The binder covered a mostly helical surface of the head-tail connector protein from Liquorilactobacillus, where exposed hydrophobic side chains lay among polar and charged ones, next to a loop. The sequence used may represent a single domain of the protein.

Target sequence: MAVDTNTMVAELNLDDDEDNTALVASLILDSKSLILDSLGLKDDSTLSGNVLYDRCLKTVVTQFYYDRTLSTGLSAGTMLMLIHLKAQVLPDATN

Starting antibody Fv: VH: QVQLQQPGAEVVKPGASVRLSCKASGYTSTFSIFNWVKQRPGQGLEWIGNISPSYGIANHNEKFKSKATLTADTSSSTAYMQLSSLTSDDSAVYYCARSNRLLGYAEYWGQGTTLTVSS VL: DVQMTQSPASLSVSVGETVTITCRASENLEDLLAWYQQKQGKSPQLLVYAADMLEAGVPSRFSGSGSGTQYSLKINSLQSEDFGSYYCQHMTYGSATFGSGTKLEIK

Co-folded model of the target and the binder:
């Protein structure tokens, strides 16, 4: 399931109003930018339908909502998901 | 291809300060993290700290918090480490290494700067 | 604060032998463990990340394994270019710790 503003407003248990919608839309854009940079990609066009990407994106958006500076960083589970996602999108290694 | 350029050597006197530089070239990102690593002759690797140039956030190994000051210049893609109150214990090779803010492991390493603190 | 101890501290081996180096941590690393190779006079190079993921360009004779507090790097059929020092590293957001190191020497 693709991550969009309405889905995340519901996931975060927020009122569906103009301020919350604008905040969540901004958080989605910031989270995408951060993930794509980690993957070395310019956009997410090659990640359409990727369940691991959608899961990573939801998690990063959620962390940004509760901690805008990511001062405590990502959980180990989120970091491992991103590492495995990066392995999926990179050219094959020697193995 | 990312390359990290460091000066090869620096010689300084005890009690002085020095500022080491690490310039990134090639593919760079606003989410890059510059790490600093110390290695004394014949010894292992010791993490000093890191800095995120885009956010201005630095983290230190507690051992180095009063010794090292980390700064960065995003416009030139250059990270800096200032070492203060130098002693012979500070004589070492200092590596910079680039990691990503989310992933943490260091994919790219500079060639290191050999710092000699000598009277 | 995570403390990590590698064993053995040094090892003398011949080309063609199989080597296992271990890294033991004071706490669960949750697979956030990397291995680096450092040849004499050179900077470190990444071999393995996330405990068992091989970095691009690294020969398949290298493999990583382990979980929790104990991790291993295995080198099958050692080659002459594999001699040098090996370090494990635990990494988190904003922090990193290197293991004590293992020096691999020609017998």
């Amino acid at each position: 399931m693709a991550v969009d503003t309405n889905t995340m407003v519901a996931e975060l248990n927020l009122d569906d109003d103009e301020d919350n919608t604008a905040l969540v839309a901004s958080l989605i854009l910031d989270s995408k930018s951060l993930i794509l940079d980690s993957l070395g990609l310019k956009d997410d066009s090659t990640l359409s339908g990727n369940v691991l990407y959608d899961r990573c994106l939801k998690t990063v958006v959620t962390q940004f909502y509760y901690d805008r500076t990511l001062s405590t960083g990502l959980s180990a589970g989120t970091m491992l998901m991103l590492i495995h996602l990066k392995a999926q999108v990179l050219p094959d290694a020697t193995n | 291809q990312v390359q990290l350029q460091q000066p090869g050597a620096e010689v300084v006197k005890p009690g002085a300060s020095v500022r080491l530089s690490c310039k990134a070239s090639g593919y760079t990102s606003t989410f890059s993290i510059f790490n600093w690593v110390k290695q004394r002759p014949g010894q292992g690797l010791e993490w000093i700290g890191n800095i995120s140039p885009s956010y201005g956030i630095a983290n230190h190994n507690e051992k180095f918090k009063s010794k090292a000051t980390l700064t960065a210049d995003t416009s030139s893609s250059t990270a800096y480490m200032q070492l203060s109150s130098l002693t012979s214990d500070d004589s070492a090779v200092y590596y910079c290494a680039r990691s990503n803010r989310l992933l943490g492991y260091a994919e790219y390493w500079g060639q290191g700067t050999t710092l000699t603190v000598s009277s | 604060d995570v403390q990590m101890t590698q064993s053995p501290a040094s090892l003398s081996v011949s080309v063609g032998e199989t080597v296992t180096i271990t890294c033991r941590a004071s706490e669960n690393l949750e697979d956030l463990l990397a291995w680096y190779q450092q040849k004499q006079g050179k900077s470190p190079q990444l071999l393995v990340y996330a405990a068992d993921m091989l970095e691009a360009g690294v020969p398949s004779r290298f493999s990583g394994s382990g979980s929790g507090t104990q991790y291993s790097l295995k080198i099958n059929s050692l080659q002459s270019e594999d001699f040098g020092s090996y370090y494990c590293q635990h990494m988190t957001y904003g922090s990193a710790t290197f293991g004590s190191g293992t020096k691999l020497e020609i017998k």

Structures and changes in binding were all computed, and none was measured in the laboratory. Binder residues are marked heavy or light and numbered sequentially along each chain. Each variant was made from the best design up to that point, called the working design, and compared with it.

## Variant 1: heavy Y27P

For heavy Y27P, predicted binding to the target held about steady. The CDR-H1 tyrosine had only grazed target D37, and proline made no lasting contact, so little seemed to depend on this side chain. The working design kept tyrosine.

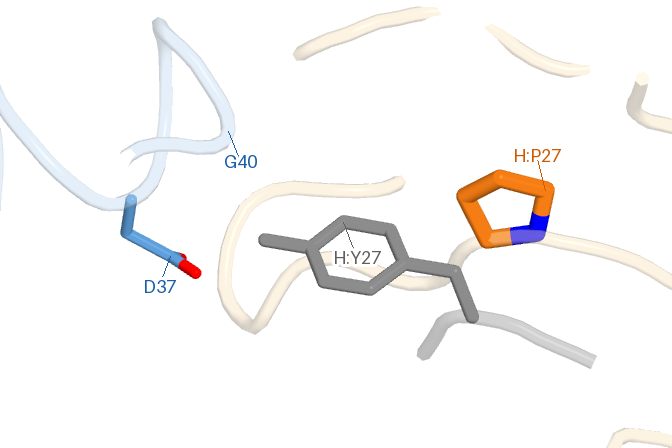
Heavy Y27P beside target D37 and G40, with the old side chain in gray, the new one in orange and target residues in blue. Here and below, any dashes link polar atoms that lie close in one sampled model; the text follows the consensus of the predictions, so the two can differ.

## Variant 2: heavy L103P, light L32F

Heavy L103P with light L32F, set against the working design, left the predicted advantage with the working design. Heavy L103 in CDR-H3 had rested on target L82, I83 and K86, and light L32 in CDR-L1 on target A76, M79 and L80. The variant could not be placed confidently. Proline may have distorted its loop, or phenylalanine crowded its patch, and both swaps were dropped.

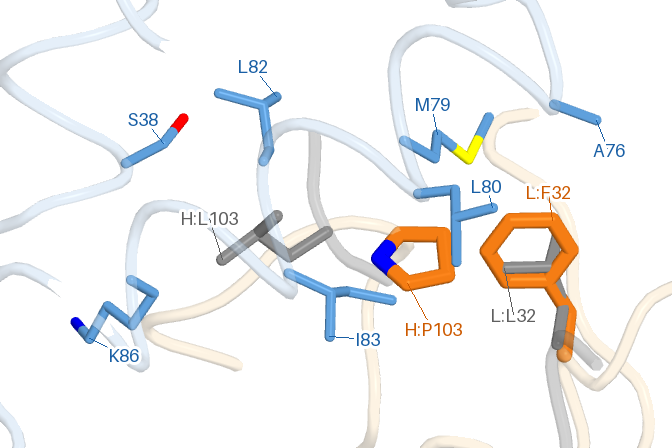
Light L32F and heavy L103P with target S38, A76, M79, L80, L82, I83 and K86.

## Variant 3: heavy Y55F, light T92L

The variant carrying heavy Y55F and light T92L was predicted to bind more avidly than the working design. Neither original residue had a stable target contact, nor did light L92. Heavy F55 in CDR-H2 brushed target F64 and T69, while heavy R101 gained packing against target L34 and L70. Losing the hydroxyl may have suited this largely nonpolar site, although the swaps were not separated. Both were carried forward.

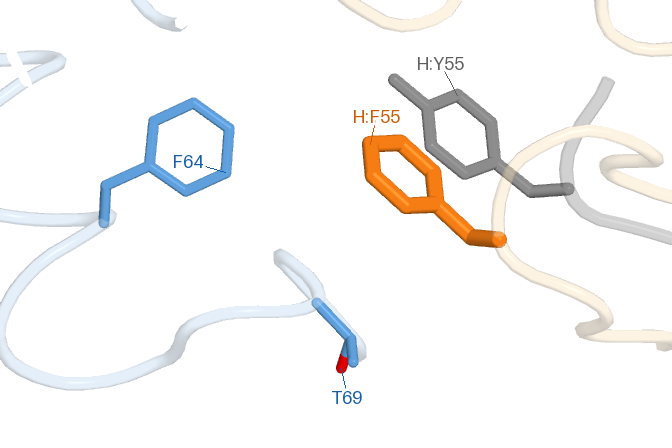
Heavy Y55F near target F64 and T69.

## Variant 4: heavy F31R, heavy L103S

For heavy F31R with heavy L103S, predicted binding was far lower. Heavy F31 in CDR-H1 had lain across target S33, L34 and D37, and heavy L103 against target S38 and L82. No reliable pose emerged. Both swaps put polar groups where hydrophobic ones had met the target, a plausible cause of the loss, and neither was kept.

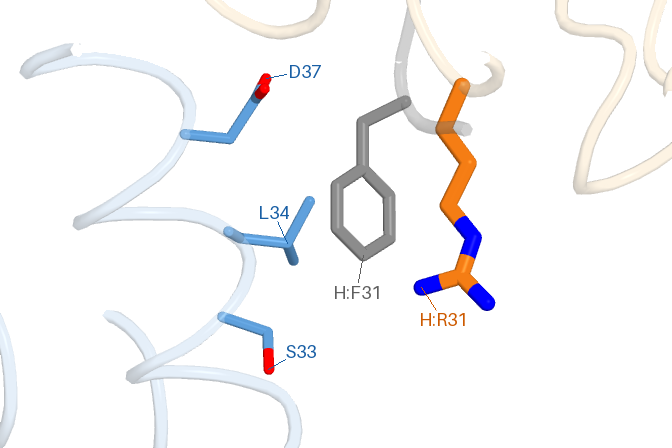
Heavy F31R, laid onto the earlier design's pose, with target S33, L34 and D37.

## Variant 5: heavy F31Y, heavy N100T

Between the working design and heavy F31Y plus heavy N100T, the predicted advantage went to the variant. Tyrosine preserved the ring's packing on target S33 and L34, though not on D37. In CDR-H3, threonine retained asparagine's packing and hydrogen bond with target S38 but lost its bond to D37. These contacts did not explain the gain. Both swaps entered the working design.

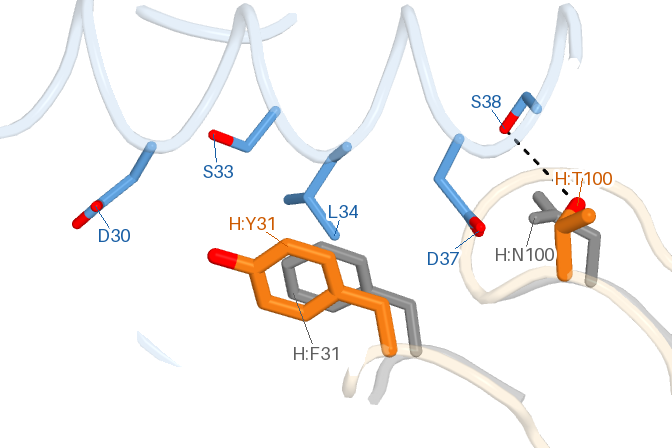
Heavy F31Y and N100T with target D30, S33, L34, D37 and S38.

## Variant 6: heavy L103Y

The heavy L103Y variant was expected to bind far less avidly than the working design. Leucine had fitted against target S38, L82 and I83, whereas tyrosine left the complex without a dependable pose. The site probably lacked room for a rigid ring with a polar tip. Leucine was retained.

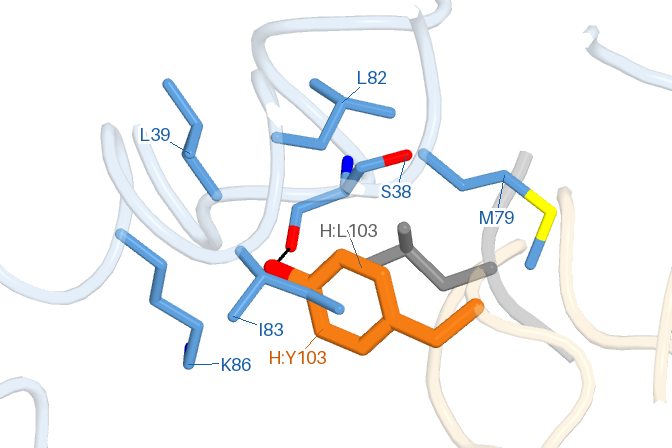
Heavy L103Y among target S38, L39, M79, L82, I83 and K86.

## Variant 7: light A50L, light Y93L

For light A50L with light Y93L, computed binding fell sharply. Light A50 in CDR-L2 had sat against target I83, while light Y93 in CDR-L3 had only skimmed target L70 and S71. The variant's placement was uncertain. Added bulk at the first position or loss of the ring at the second could have been responsible, and both swaps were discarded.

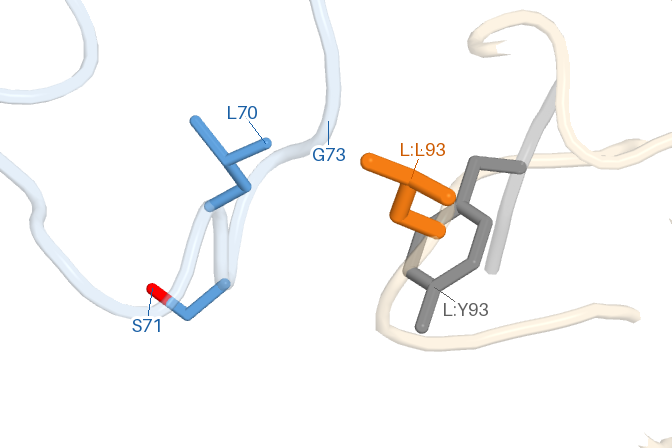
Light Y93L near target L70, S71 and G73.

## Variant 8: heavy S29A, heavy Y31I

Against heavy S29A plus heavy Y31I, the working design held a large predicted advantage. Heavy S29 had hydrogen-bonded to target D37, which an alanine side chain cannot do, and isoleucine removed the flat ring that had covered target S33 and L34. With no trustworthy pose, the loss could not be assigned to either CDR-H1 swap. Neither was adopted.

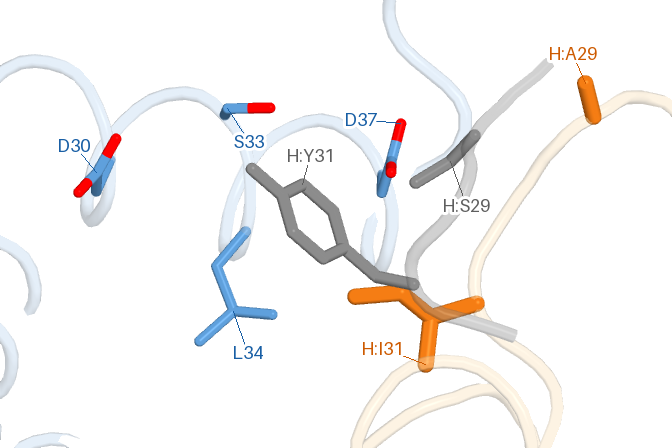
Heavy Y31I and S29A with target D30, S33, L34 and D37.

## Variant 9: light A50L

The variant with light A50L alone was predicted to bind far less avidly than the working design. Again there was no convincing pose. Alanine's methyl group had met target I83 directly, suggesting a gap too tight for leucine, so alanine stayed. This swap was enough to account for the loss in variant 7, leaving the effect of light Y93L unknown.

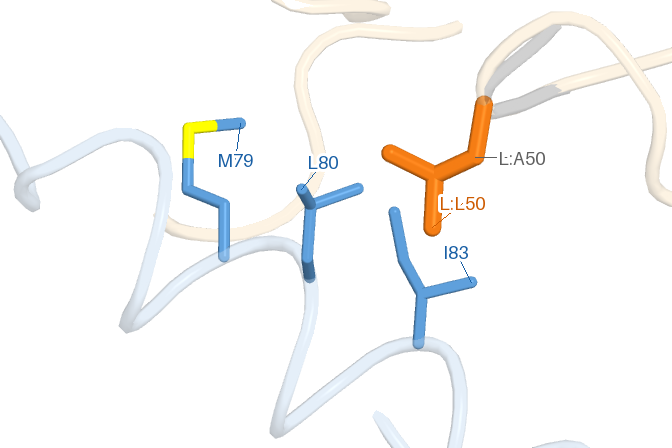
Light A50L, laid onto the earlier design's pose, with target M79, L80 and I83.

## Variant 10: heavy L102I

For heavy L102I, predicted binding was lower. The CDR-H3 leucine had nestled among target L34, I35, L74 and L82. Isoleucine touched target S38 in place of I35, and neighboring heavy L103 lost its contact with target L82. Branching closer to the backbone apparently fitted this hydrophobic pocket less well, despite the identical size. The swap was not kept.

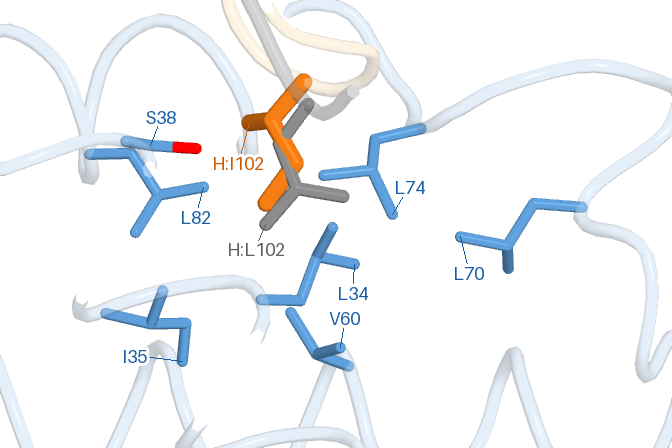
Heavy L102I among target L34, I35, S38, V60, L70, L74 and L82.

## Variant 11: heavy T100S, light M53Y

Comparing heavy T100S plus light M53Y with the working design, the predictions favored the variant. Serine maintained threonine's packing and hydrogen bond with target S38. In CDR-L2, methionine had reached only target I83, whereas tyrosine also lay against H84 and A87 and hydrogen-bonded to H84. That broader contact was a plausible source of the gain, but it was not tested alone. Both swaps were carried forward.

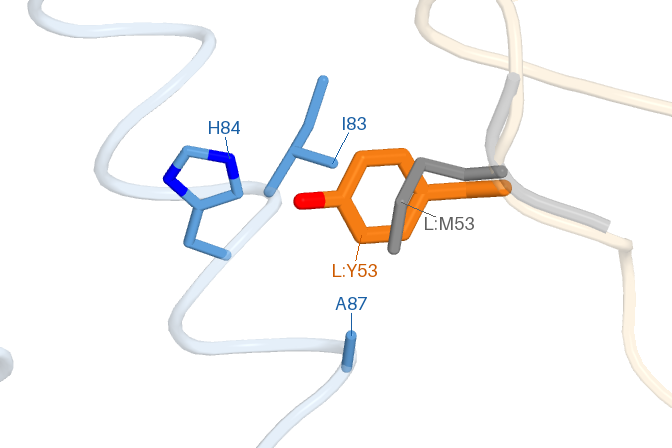
Light M53Y with target I83, H84 and A87.

## Variant 12: heavy Y31T, heavy R101N

The variant combining heavy Y31T and heavy R101N was expected to bind much less avidly than the working design. Threonine kept contact with target L34 and exchanged S33 for packing and a hydrogen bond with D37. In CDR-H3, arginine had lain along target L34 and L70 and hydrogen-bonded to the backbone of T69 and L70; the shorter asparagine reached only L34. The new bond evidently did not offset losing the ring, the hold on the target loop, or both. The pair was dropped.

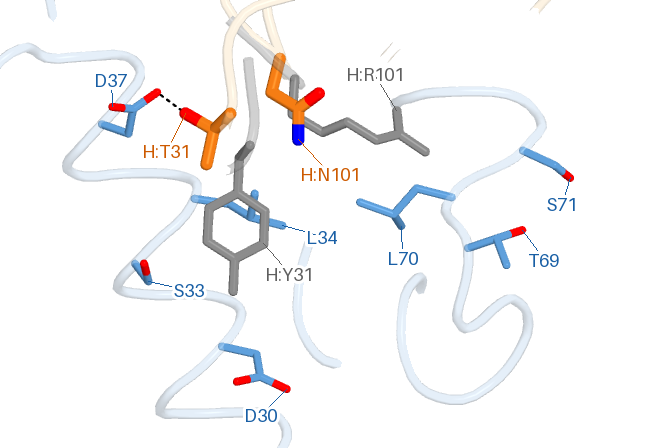
Heavy R101N and Y31T with target D30, S33, L34, D37, T69, L70 and S71.

## Variant 13: heavy I33V, heavy I57T

For heavy I33V with heavy I57T, predicted binding was higher. Position 33 in CDR-H1 had no persistent target contact before or after, and threonine in CDR-H2 only brushed target T69, on which isoleucine had rested. The new contacts appeared elsewhere: heavy Y31 met target D37, and heavy F55 met target L34 and L70. One or both smaller side chains may have let these rings settle closer. Both were retained.

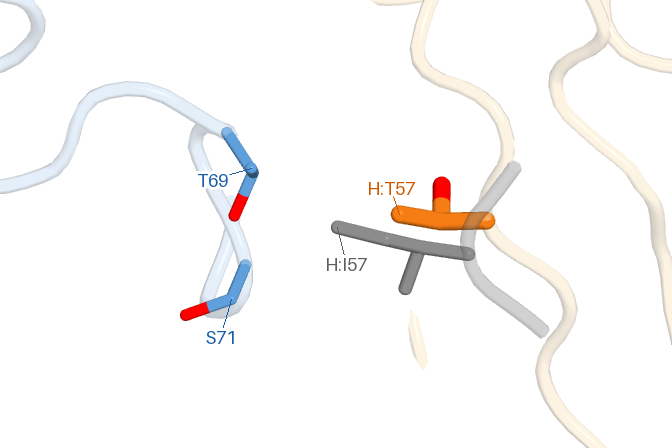
Heavy I57T near target T69 and S71.

## Variant 14: heavy G104P

Heavy G104P versus the working design gave the predicted advantage to the variant. Glycine had scarcely reached target M79, whereas the proline ring packed against it. Proline also restricts the backbone and may have steadied CDR-H3 beside its two leucines. The swap joined the working design.

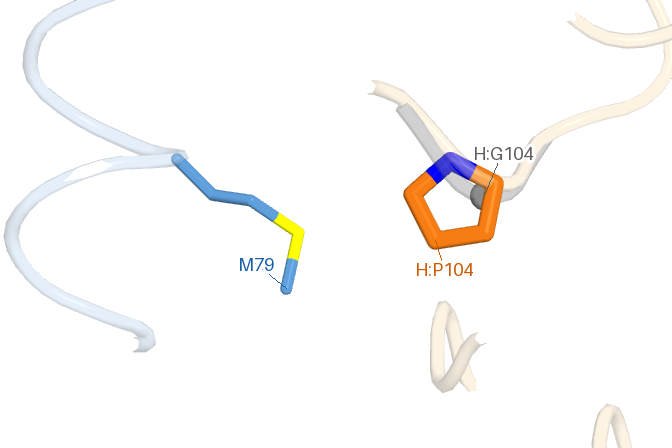
Heavy G104P with target M79.

## Variant 15: heavy Y27N, heavy L102P

The variant with heavy Y27N and heavy L102P was predicted to bind far less avidly than the working design. Position 27 made no consistent contact in either form. Proline touched only target S38, giving up leucine's contacts with L34, I35, L74 and L82, and the pose shifted. Heavy F55 and R101 left target L34, heavy R98 lost its salt bridge to target D37, and heavy R101 moved against target S38 and near the like-charged K86. The vacated pocket was the likelier cause, though the swaps were not isolated. Neither was kept.

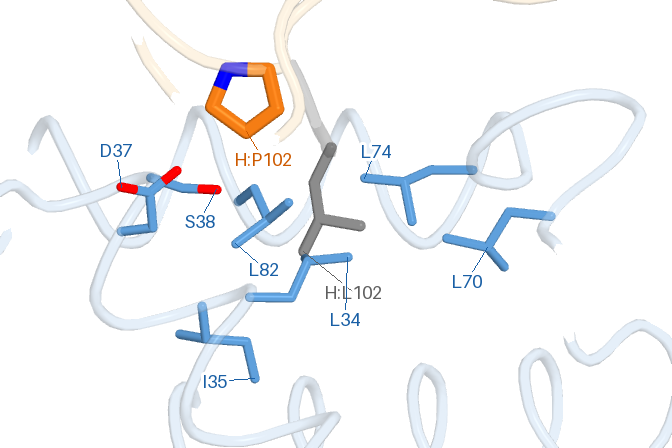
Heavy L102P with target L34, I35, D37, S38, L70, L74 and L82.

## Variant 16: heavy L102R

For heavy L102R, computed binding was far lower. No well-defined pose remained. Arginine was presumably too long and too costly to bury in the uncharged pocket of target L34, I35, L74 and L82. Leucine stayed.

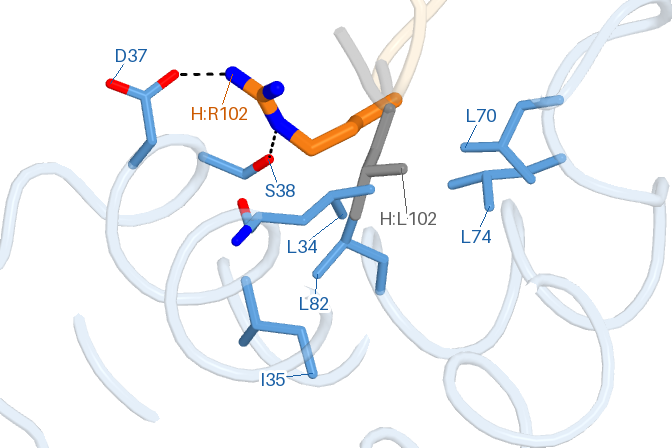
Heavy L102R with target L34, I35, D37, S38, L70, L74 and L82.

## The final design and the target's preferences

Variant 14 was the best overall, with a confidently modelled interface and far better predicted binding than the start. It carried heavy F31Y, I33V, Y55F, I57T, N100S and G104P, and light M53Y and T92L.

Final sequence: VH: QVQLQQPGAEVVKPGASVRLSCKASGYTSTYSVFNWVKQRPGQGLEWIGNISPSFGTANHNEKFKSKATLTADTSSSTAYMQLSSLTSDDSAVYYCARSSRLLPYAEYWGQGTTLTVSS VL: DVQMTQSPASLSVSVGETVTITCRASENLEDLLAWYQQKQGKSPQLLVYAADYLEAGVPSRFSGSGSGTQYSLKINSLQSEDFGSYYCQHMLYGSATFGSGTKLEIK

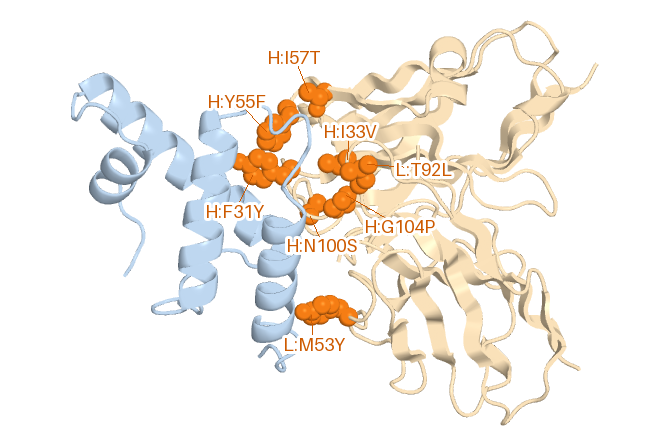
The whole final complex, with the target in pale blue, the binder in pale orange and side chains that differ from the start as orange spheres.

The predictions favored a closely fitted hydrophobic center in CDR-H3: leucine at heavy 102 among target L34, I35, L74 and L82, leucine at heavy 103 against target L82 and I83, and proline at heavy 104 on target M79. Light 50 appeared to need a small side chain beside target I83.

Around this center, the favored designs had aromatic rings at heavy 31 and 55 against target L34, tyrosine at light 53 reaching target H84, leucine at light 32 on target A76, M79 and L80, and arginine at heavy 101 holding the target loop's backbone. These preferences rested on paired swaps and were less certain. Polar partners completed the model, although none was tested alone: heavy S29 and R98 for target D37, and heavy Y105 and E107 for target K86.

The predictions argued against charge or altered branching at heavy 102 and against added bulk at heavy 103 or light 50. More tentatively, they disfavored proline at heavy 102 or 103 and removal of the ring at heavy 31.